# Mutating a nanobody against a RelE/ParE family toxin

The starting design was a 114-residue nanobody, set against a mix of strands and loops on a type II toxin-antitoxin system RelE/ParE family toxin from Thermoleophilia.

Target: MANDEPRAAMVAGPDGREVVLLARIRKDKIARDHPELVDRLDAVIETVAKPDHFEPDALPARTRFYRRNVGPSRWLMVVVSYEQQPTRIITALANRKDPKRWKP

Starting nanobody: QVQLQESGGGLVQAGGSLRLSCAASGSVGDIQMAGWYRQAPGKQREFVAISIFDAGYYAGSVKGRFTISRDNAKNTVYLQMNSLEPEDTAVYYCNVYTRGTTYWGQGTQVTVSA

Predicted starting complex, target first:
């Protein structure tokens, strides 16, 4: 099912696995809920490829990837889910608050 | 530079157990992510497990049977494999992500006989 959907992007994460951004997630989740990221697809992709920090999400089978100072806020957070194949980005947002497990 | 060496593979009968080790040496630093992958002959390498902090994530085919863990003092990552099946036969590779770079091991053979 998800393998047949249009992809806006794909990138290898830190573990070398393919991570995809589905076109509907970019349009229907990220652009809708976080319009400041509409023109920042490259920053979203780079956050997965070269995170400054990452930690488990509160929900199982999900990881929060963070990149610092890439705008518009102190952190760009990208949430990735391993629940389905391919592994996929499920949201991204700008965040002022330091990640829970961040050690400066 | 970081070097990874897997060990603990071998021949085991179905239903048996093995514990794989992946020792990291060199300028290791803090291991942010560690993982295990496997590749059977003629197939693509597939995800088995990853460890991020105190959380583990597993492929559906191994969930409940395999456990990833690590000993940060020894810079070593483990994969405990229980209830092994012939379909688990593969070369198992570890990787770690540290200081912005992913490092891979050379692999260790696991063979599960019926």

Numbering is sequential along each chain, and residues belong to the nanobody unless marked as the target's. M33 in CDR1 and Y97 in CDR3 packed against target P14 and F54. CDR2 lay along target H53 to P56 and reached target R101 and Y82, while framework residues Y37 and F47 met the target loop and strand bearing D15 and R17.

Nothing was assayed: all structures and effects on binding are a model's predictions. A script chose the mutations, and each variant was built on and compared with the reference, the best design up to that point. Mutations were carried forward only when their variant became the reference.

## 1. A55L

The first mutation was A to L at position 55, a CDR2 residue that packed against target P56. The calculation disfavored it. No reliable binding pose emerged, perhaps because a site that fitted a methyl group had too little room for leucine.

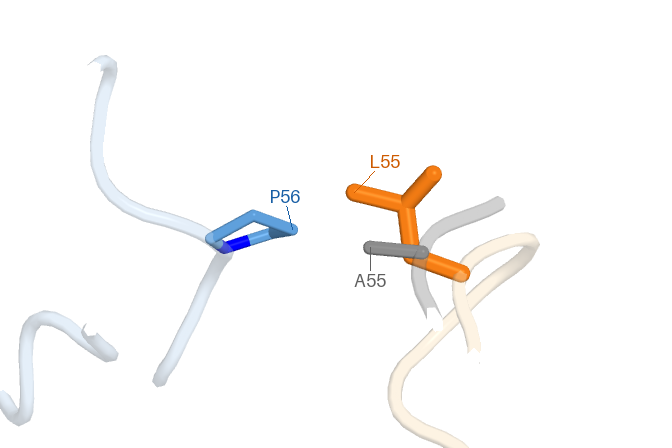
A55L beside target P56, with the old side chain gray, the new one orange and target residues blue. Throughout, dashed lines are the polar contacts of just the one model drawn; the description keeps to bonds found in a majority of the models.

## 2. D54N

D54 in CDR2 formed a salt bridge with target R101. Changing D to N at position 54 was disfavored by the calculation, and the pose became uncertain. Asparagine keeps the shape of aspartate without its charge, so the starting design probably relied on that attraction.

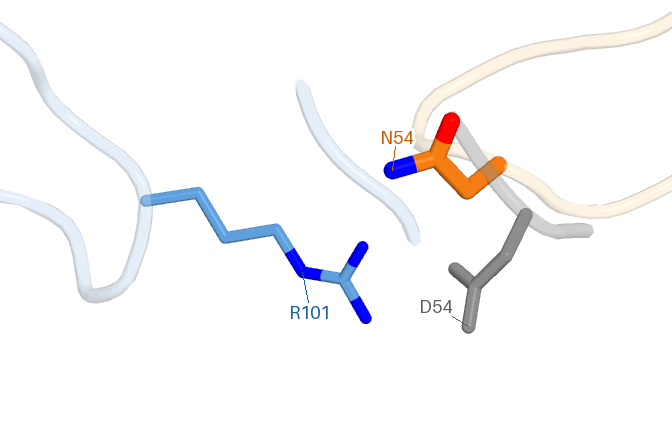
D54N and target R101, with the variant laid onto the reference pose.

## 3. F53E

F53 in CDR2 rested on target H53, E55, P56 and R101. The mutation F to E at position 53 was disfavored. The model could not place this variant with confidence, suggesting that glutamate alone did not make up for the ring's broad packing.

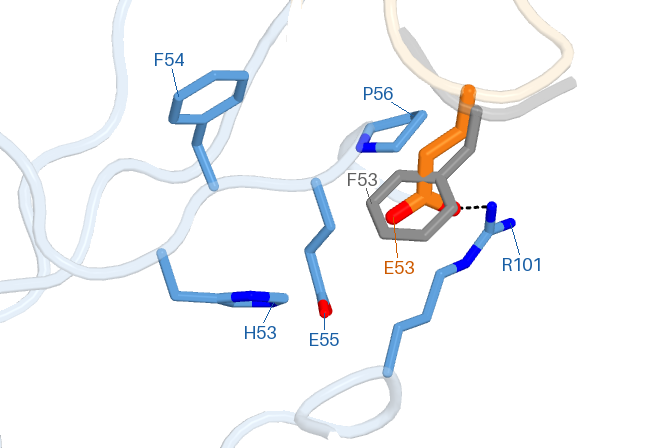
F53E among target H53, F54, E55, P56 and R101.

## 4. F53H and G100S

This variant combined F to H at position 53, the same packing site, with G to S at position 100, where CDR3 grazed target K50. The calculation strongly disfavored it and found no dependable pose. A more polar ring or a less flexible CDR3 could have been responsible.

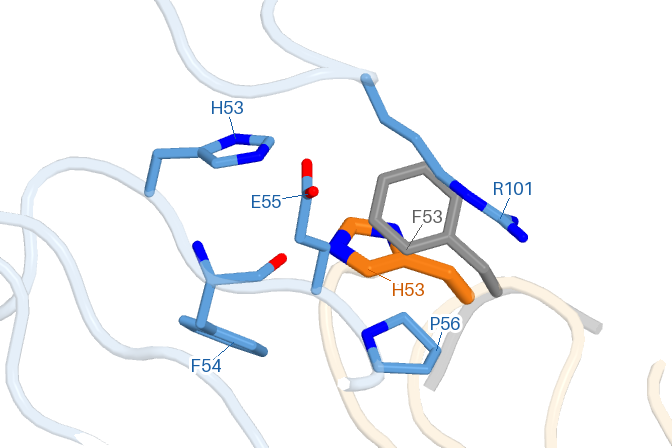
F53H near target H53, P56 and R101, superposed on the reference pose.

## 5. F53G and A55S

Both CDR2 residues mutated here packed on target P56: F to G at position 53 and A to S at position 55. The pair was heavily disfavored, with no convincing pose. Deleting a ring and adding a hydroxyl plausibly left too little nonpolar surface against the proline.

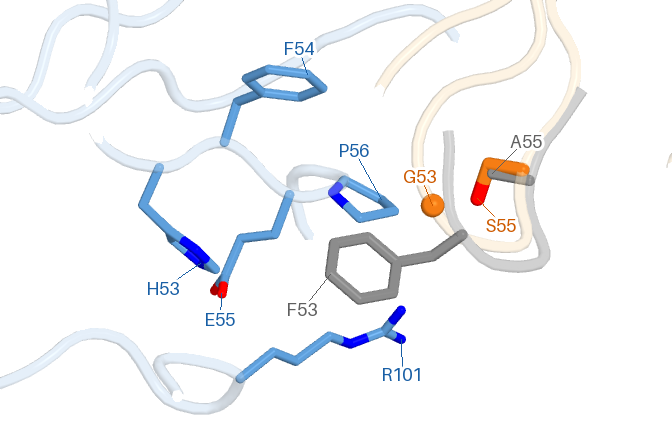
F53G and A55S beside target H53 to P56 and R101.

## 6. I31N and F53E

I to N at position 31 altered a CDR1 residue with no steady target contact, while F to E at position 53 again replaced the ring over target P56. The calculation strongly favored this variant, which became the reference.

N31 packed on target H53 and F54 and hydrogen-bonded to the backbone of the latter. E53 still touched target P56 and formed a salt bridge with target R101. M33 also reached target F65, although Q32 slipped away from target F54. Since E53 alone had been disfavored, N31 made the difference in this background, probably by anchoring CDR1 to the target strand. Whether N31 needed E53 was not tested.

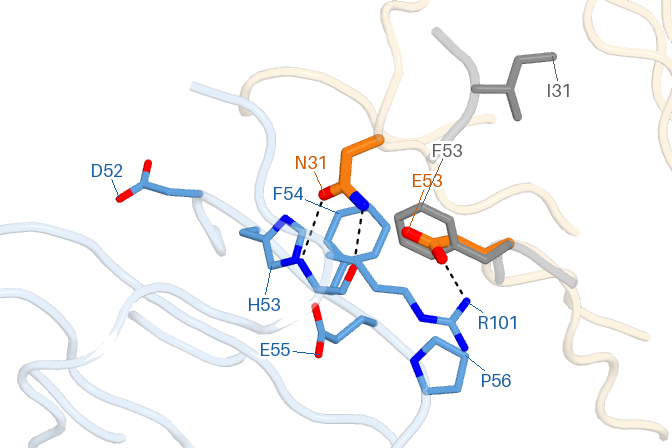
F53E and I31N along target D52 to P56 and R101.

## 7. N31M and Y97W

N to M at position 31 replaced the amide bonded to the backbone of target F54. Y to W at position 97 enlarged a residue that packed on target P14, K50, P51 and F54 and hydrogen-bonded to the target P51 backbone. Together they were strongly disfavored, and no trustworthy pose remained. Methionine lacks the amide and tryptophan the hydroxyl, so either mutation may have broken a polar anchor.

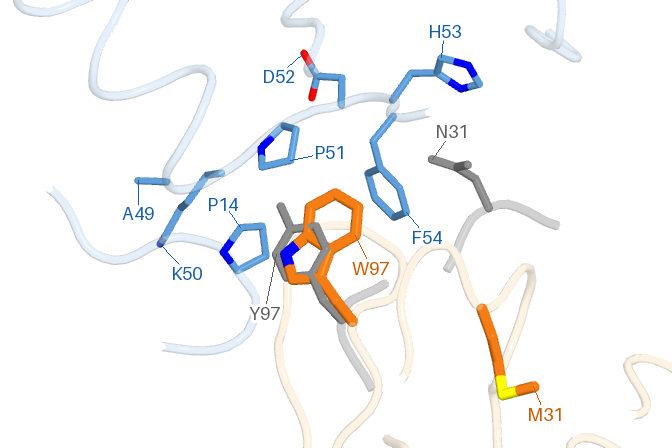
Y97W and N31M near target P14, K50, P51 and F54, laid onto the reference pose.

## 8. Q32I and A34V

In CDR1, Q to I at position 32 changed a residue that only brushed target F54, and A to V at position 34 changed one with no steady contact. The calculation favored the pair, making it the new reference.

Neither new side chain gained a contact. Elsewhere, D30 formed a salt bridge with target K103, N31 hydrogen-bonded to target H53, and Y57 switched its backbone partner from target R62 to target Y82. D54 lost its salt bridge. The β-branched residues may have settled CDR1 indirectly, though their separate contributions are unknown.

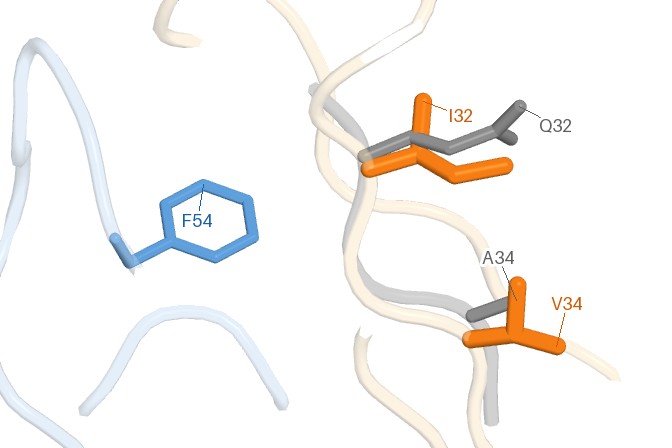
Q32I and A34V with target F54.

## 9. I32F and M33W

I32 barely reached target F54, whereas M33 packed against target P14, D15, F54 and F65. Introducing I to F at position 32 and M to W at position 33 was disfavored by the calculation. The new residues kept the same partners and D54 regained its salt bridge, but D30 lost its own, and hydrogen bonds from N31 to target H53 and from Y37 to the target D15 backbone disappeared. The added bulk may have displaced CDR1.

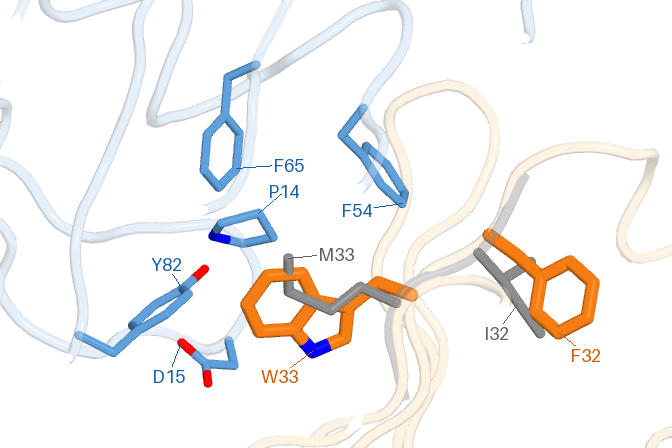
M33W and I32F near target P14, D15, F54 and F65.

## 10. I32Q and Y57R

I to Q at position 32 restored the original residue at the fringe of target F54. Y to R at position 57 replaced a CDR2 ring that packed on target Y82 and bonded to its backbone. This variant was disfavored.

R57 still touched target Y82 and gained a salt bridge with target D15, but sat near the like charge of target R17. Y37 and T102 lost hydrogen bonds to target D15 and the target P14 backbone, respectively. Repulsion and disturbance of that loop may have outweighed the new bridge, though the reversion could also have contributed.

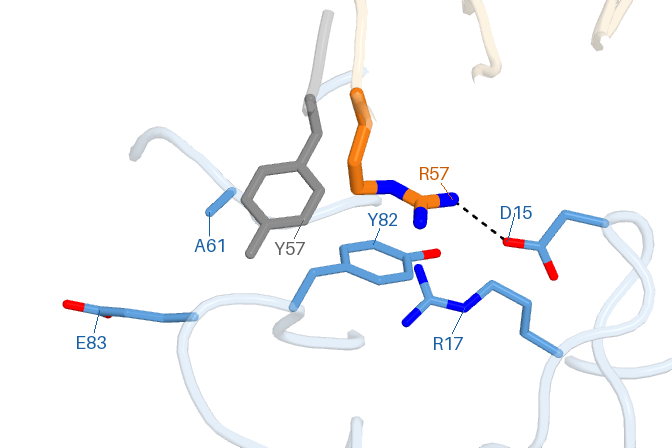
Y57R among target D15, R17, A61 and Y82.

## 11. N95D

N95 in CDR3 hydrogen-bonded to the backbone of target D15. The calculation disfavored N to D at position 95. D95 made only glancing contact with target P14 and D15, probably because aspartate cannot donate a hydrogen bond and brings negative charge toward an acidic residue.

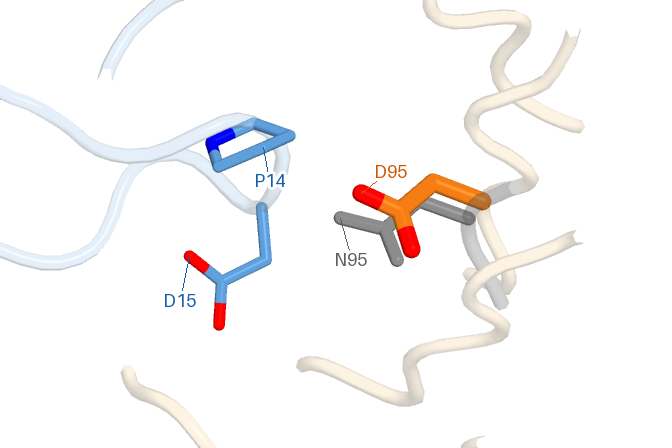
N95D beside target P14 and D15.

## 12. N95Y

The same link to the target D15 backbone was mutated again, with N to Y at position 95. The resulting variant was disfavored. Y95 packed on target D15 without the hydrogen bond, while Y37 and Y57 lost their bonds to the target D15 side chain and Y82 backbone, respectively. Both substitutions suggested that this site suited a small, neutral donor.

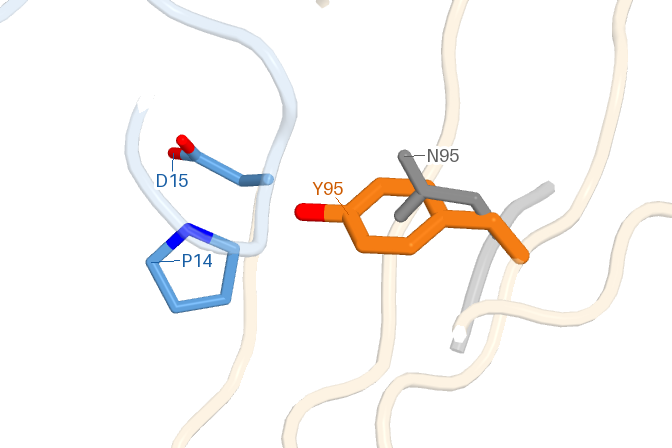
N95Y beside target P14 and D15.

## 13. M33F

M to F at position 33 changed the residue nestled among target P14, D15, F54 and F65. Favored by the calculation, this variant became the reference.

F33 kept the same partners. Y37 gained packing on target R17 and N95 on target D15, and D54 recovered its salt bridge, while Y37 lost its backbone bond and I50 its contact with target D15. A rigid phenyl ring probably filled this largely nonpolar site better than flexible methionine, without the bulk of tryptophan.

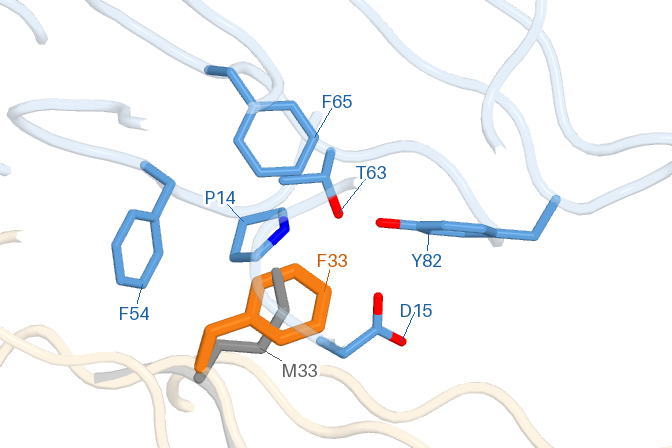
M33F among target P14, D15, F54 and F65.

## 14. D30K

D30 in CDR1 was paired with target K103, and D to K at position 30 reversed its charge. The calculation neither favored nor disfavored the change, so the reference stood. K30 made no steady contact, and E53 lost some packing on target R101. The salt bridge to target K103 apparently added little, as is common for solvent-exposed pairs.

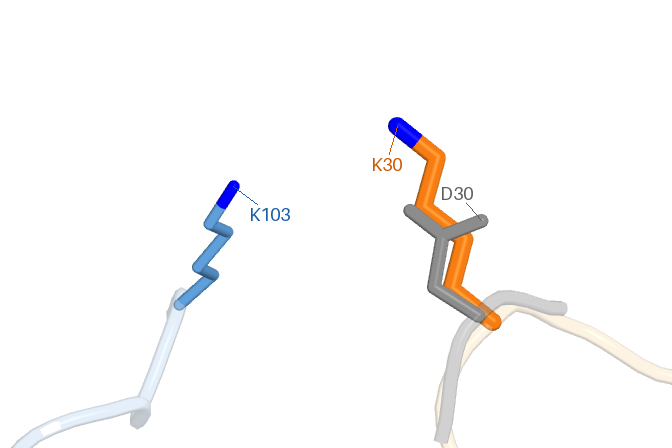
D30K and target K103.

## 15. D30T and F33D

D to T at position 30 removed the partner of target K103, and F to D at position 33 replaced the ring against target P14, D15, F54 and F65. The variant was strongly disfavored and had no confident pose. Because position 30 had tolerated charge reversal, the likelier cause was a carboxylate in a nonpolar site beside target D15.

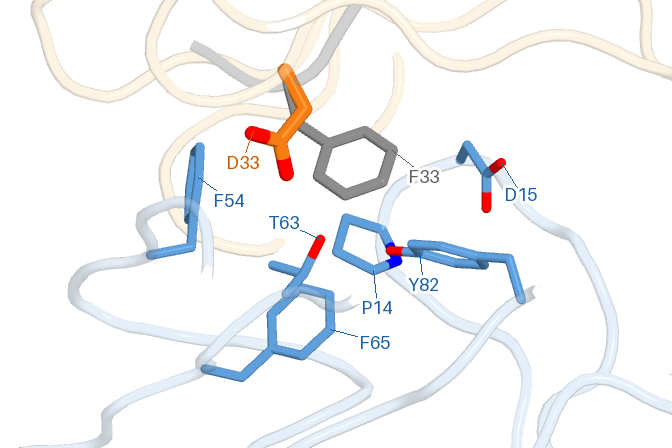
F33D near target P14, D15, F54 and F65, superposed on the reference pose.

## 16. Y57N and T102Y

Y57 packed on target A61 and Y82 and bonded to the latter's backbone, while T102 in CDR3 bonded to the target P14 backbone. Y to N at position 57 with T to Y at position 102 was strongly disfavored by the calculation.

N57 hydrogen-bonded to target R17 and still touched target Y82, but lost target A61 and the backbone bond. Y102 packed on target P14 and bonded to the backbones of target G13 and A49. D54 lost its salt bridge, and Y37 its packing on target R17. The new hydrogen bonds apparently did not compensate, though neither mutation was tested alone.

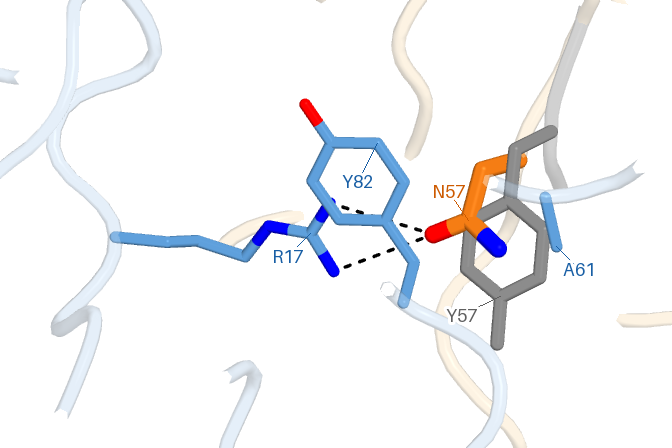
Y57N among target R17, A61 and Y82.

## 17. F33M and Y57M

F to M at position 33 undid the substitution facing target F54 and F65, and Y to M at position 57 replaced the ring bonded to the target Y82 backbone. The calculation disfavored this variant by a wide margin.

Both methionines kept the packing partners, but the backbone bond vanished, and Y37, N95 and Y97 lost packing on target R17, D15 and K50, respectively. The reversion presumably gave up the earlier gain, and the size of the drop suggested that Y57 mattered too.

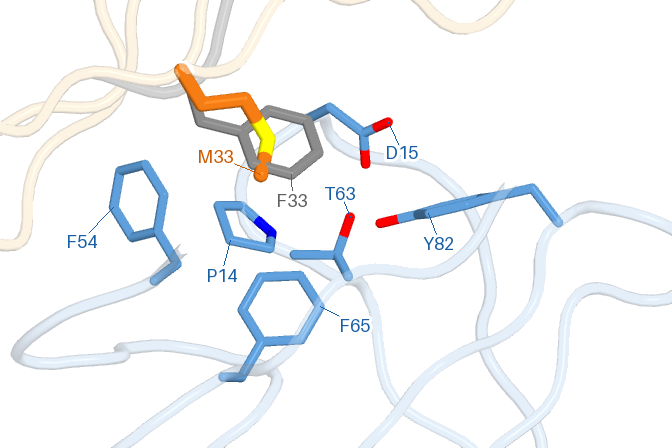
F33M among target P14, D15, F54 and F65.

## 18. N31S and E53L

N to S at position 31 shortened the residue hydrogen-bonded to target H53 and F54. E to L at position 53 removed a salt bridge with target R101 from a site that also touched target P56. The combination was strongly disfavored, leaving the pose unresolved. Serine may have been too short to reach the strand, and leucine could not pair with arginine; either loss might have contributed.

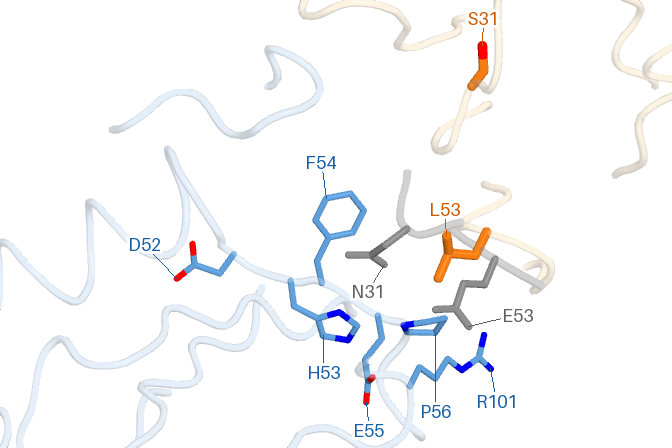
E53L and N31S near target H53, F54, P56 and R101, laid onto the reference pose.

## What this target wants from a binder

The best design was variant 13, carrying I31N, Q32I, M33F, A34V and F53E. The calculation strongly favored it over the start and predicted its interface with confidence.

Final nanobody: QVQLQESGGGLVQAGGSLRLSCAASGSVGDNIFVGWYRQAPGKQREFVAISIEDAGYYAGSVKGRFTISRDNAKNTVYLQMNSLEPEDTAVYYCNVYTRGTTYWGQGTQVTVSA

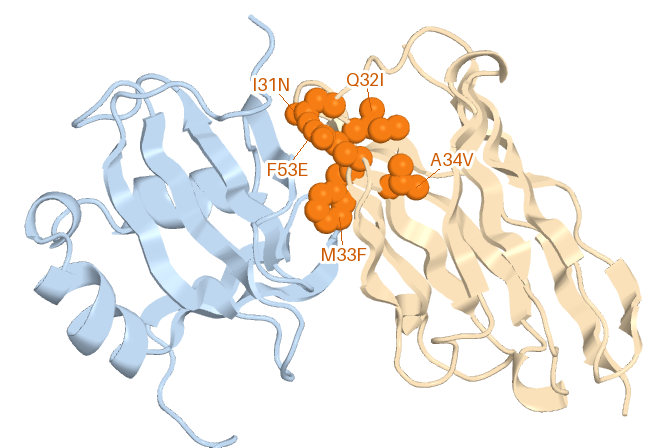
The final complex, with the target pale blue, the nanobody pale orange and side chains that differ from the start as orange spheres.

The predictions favored phenylalanine at position 33 against target P14, F54 and F65, and small amides at positions 31 and 95 bonding to the backbones of target F54 and D15. Tyrosines at positions 57 and 97 combined packing with backbone bonds to target Y82 and P51, although their replacements were tested only in pairs. Acidic residues at positions 53 and 54 suited target R101, with E53 favored only alongside N31. Alanine fitted against target P56, and I32 with V34 seemed to help indirectly. Y37, F47, I50 and I52 also supported the interface but were never varied.

The predictions argued against negative charge near target D15, arginine near target R17, and oversized side chains at positions 33, 55 and 95. Extra salt bridges or hydrogen bonds were no guarantee of better predicted binding, especially when they came at the expense of existing packing and backbone bonds.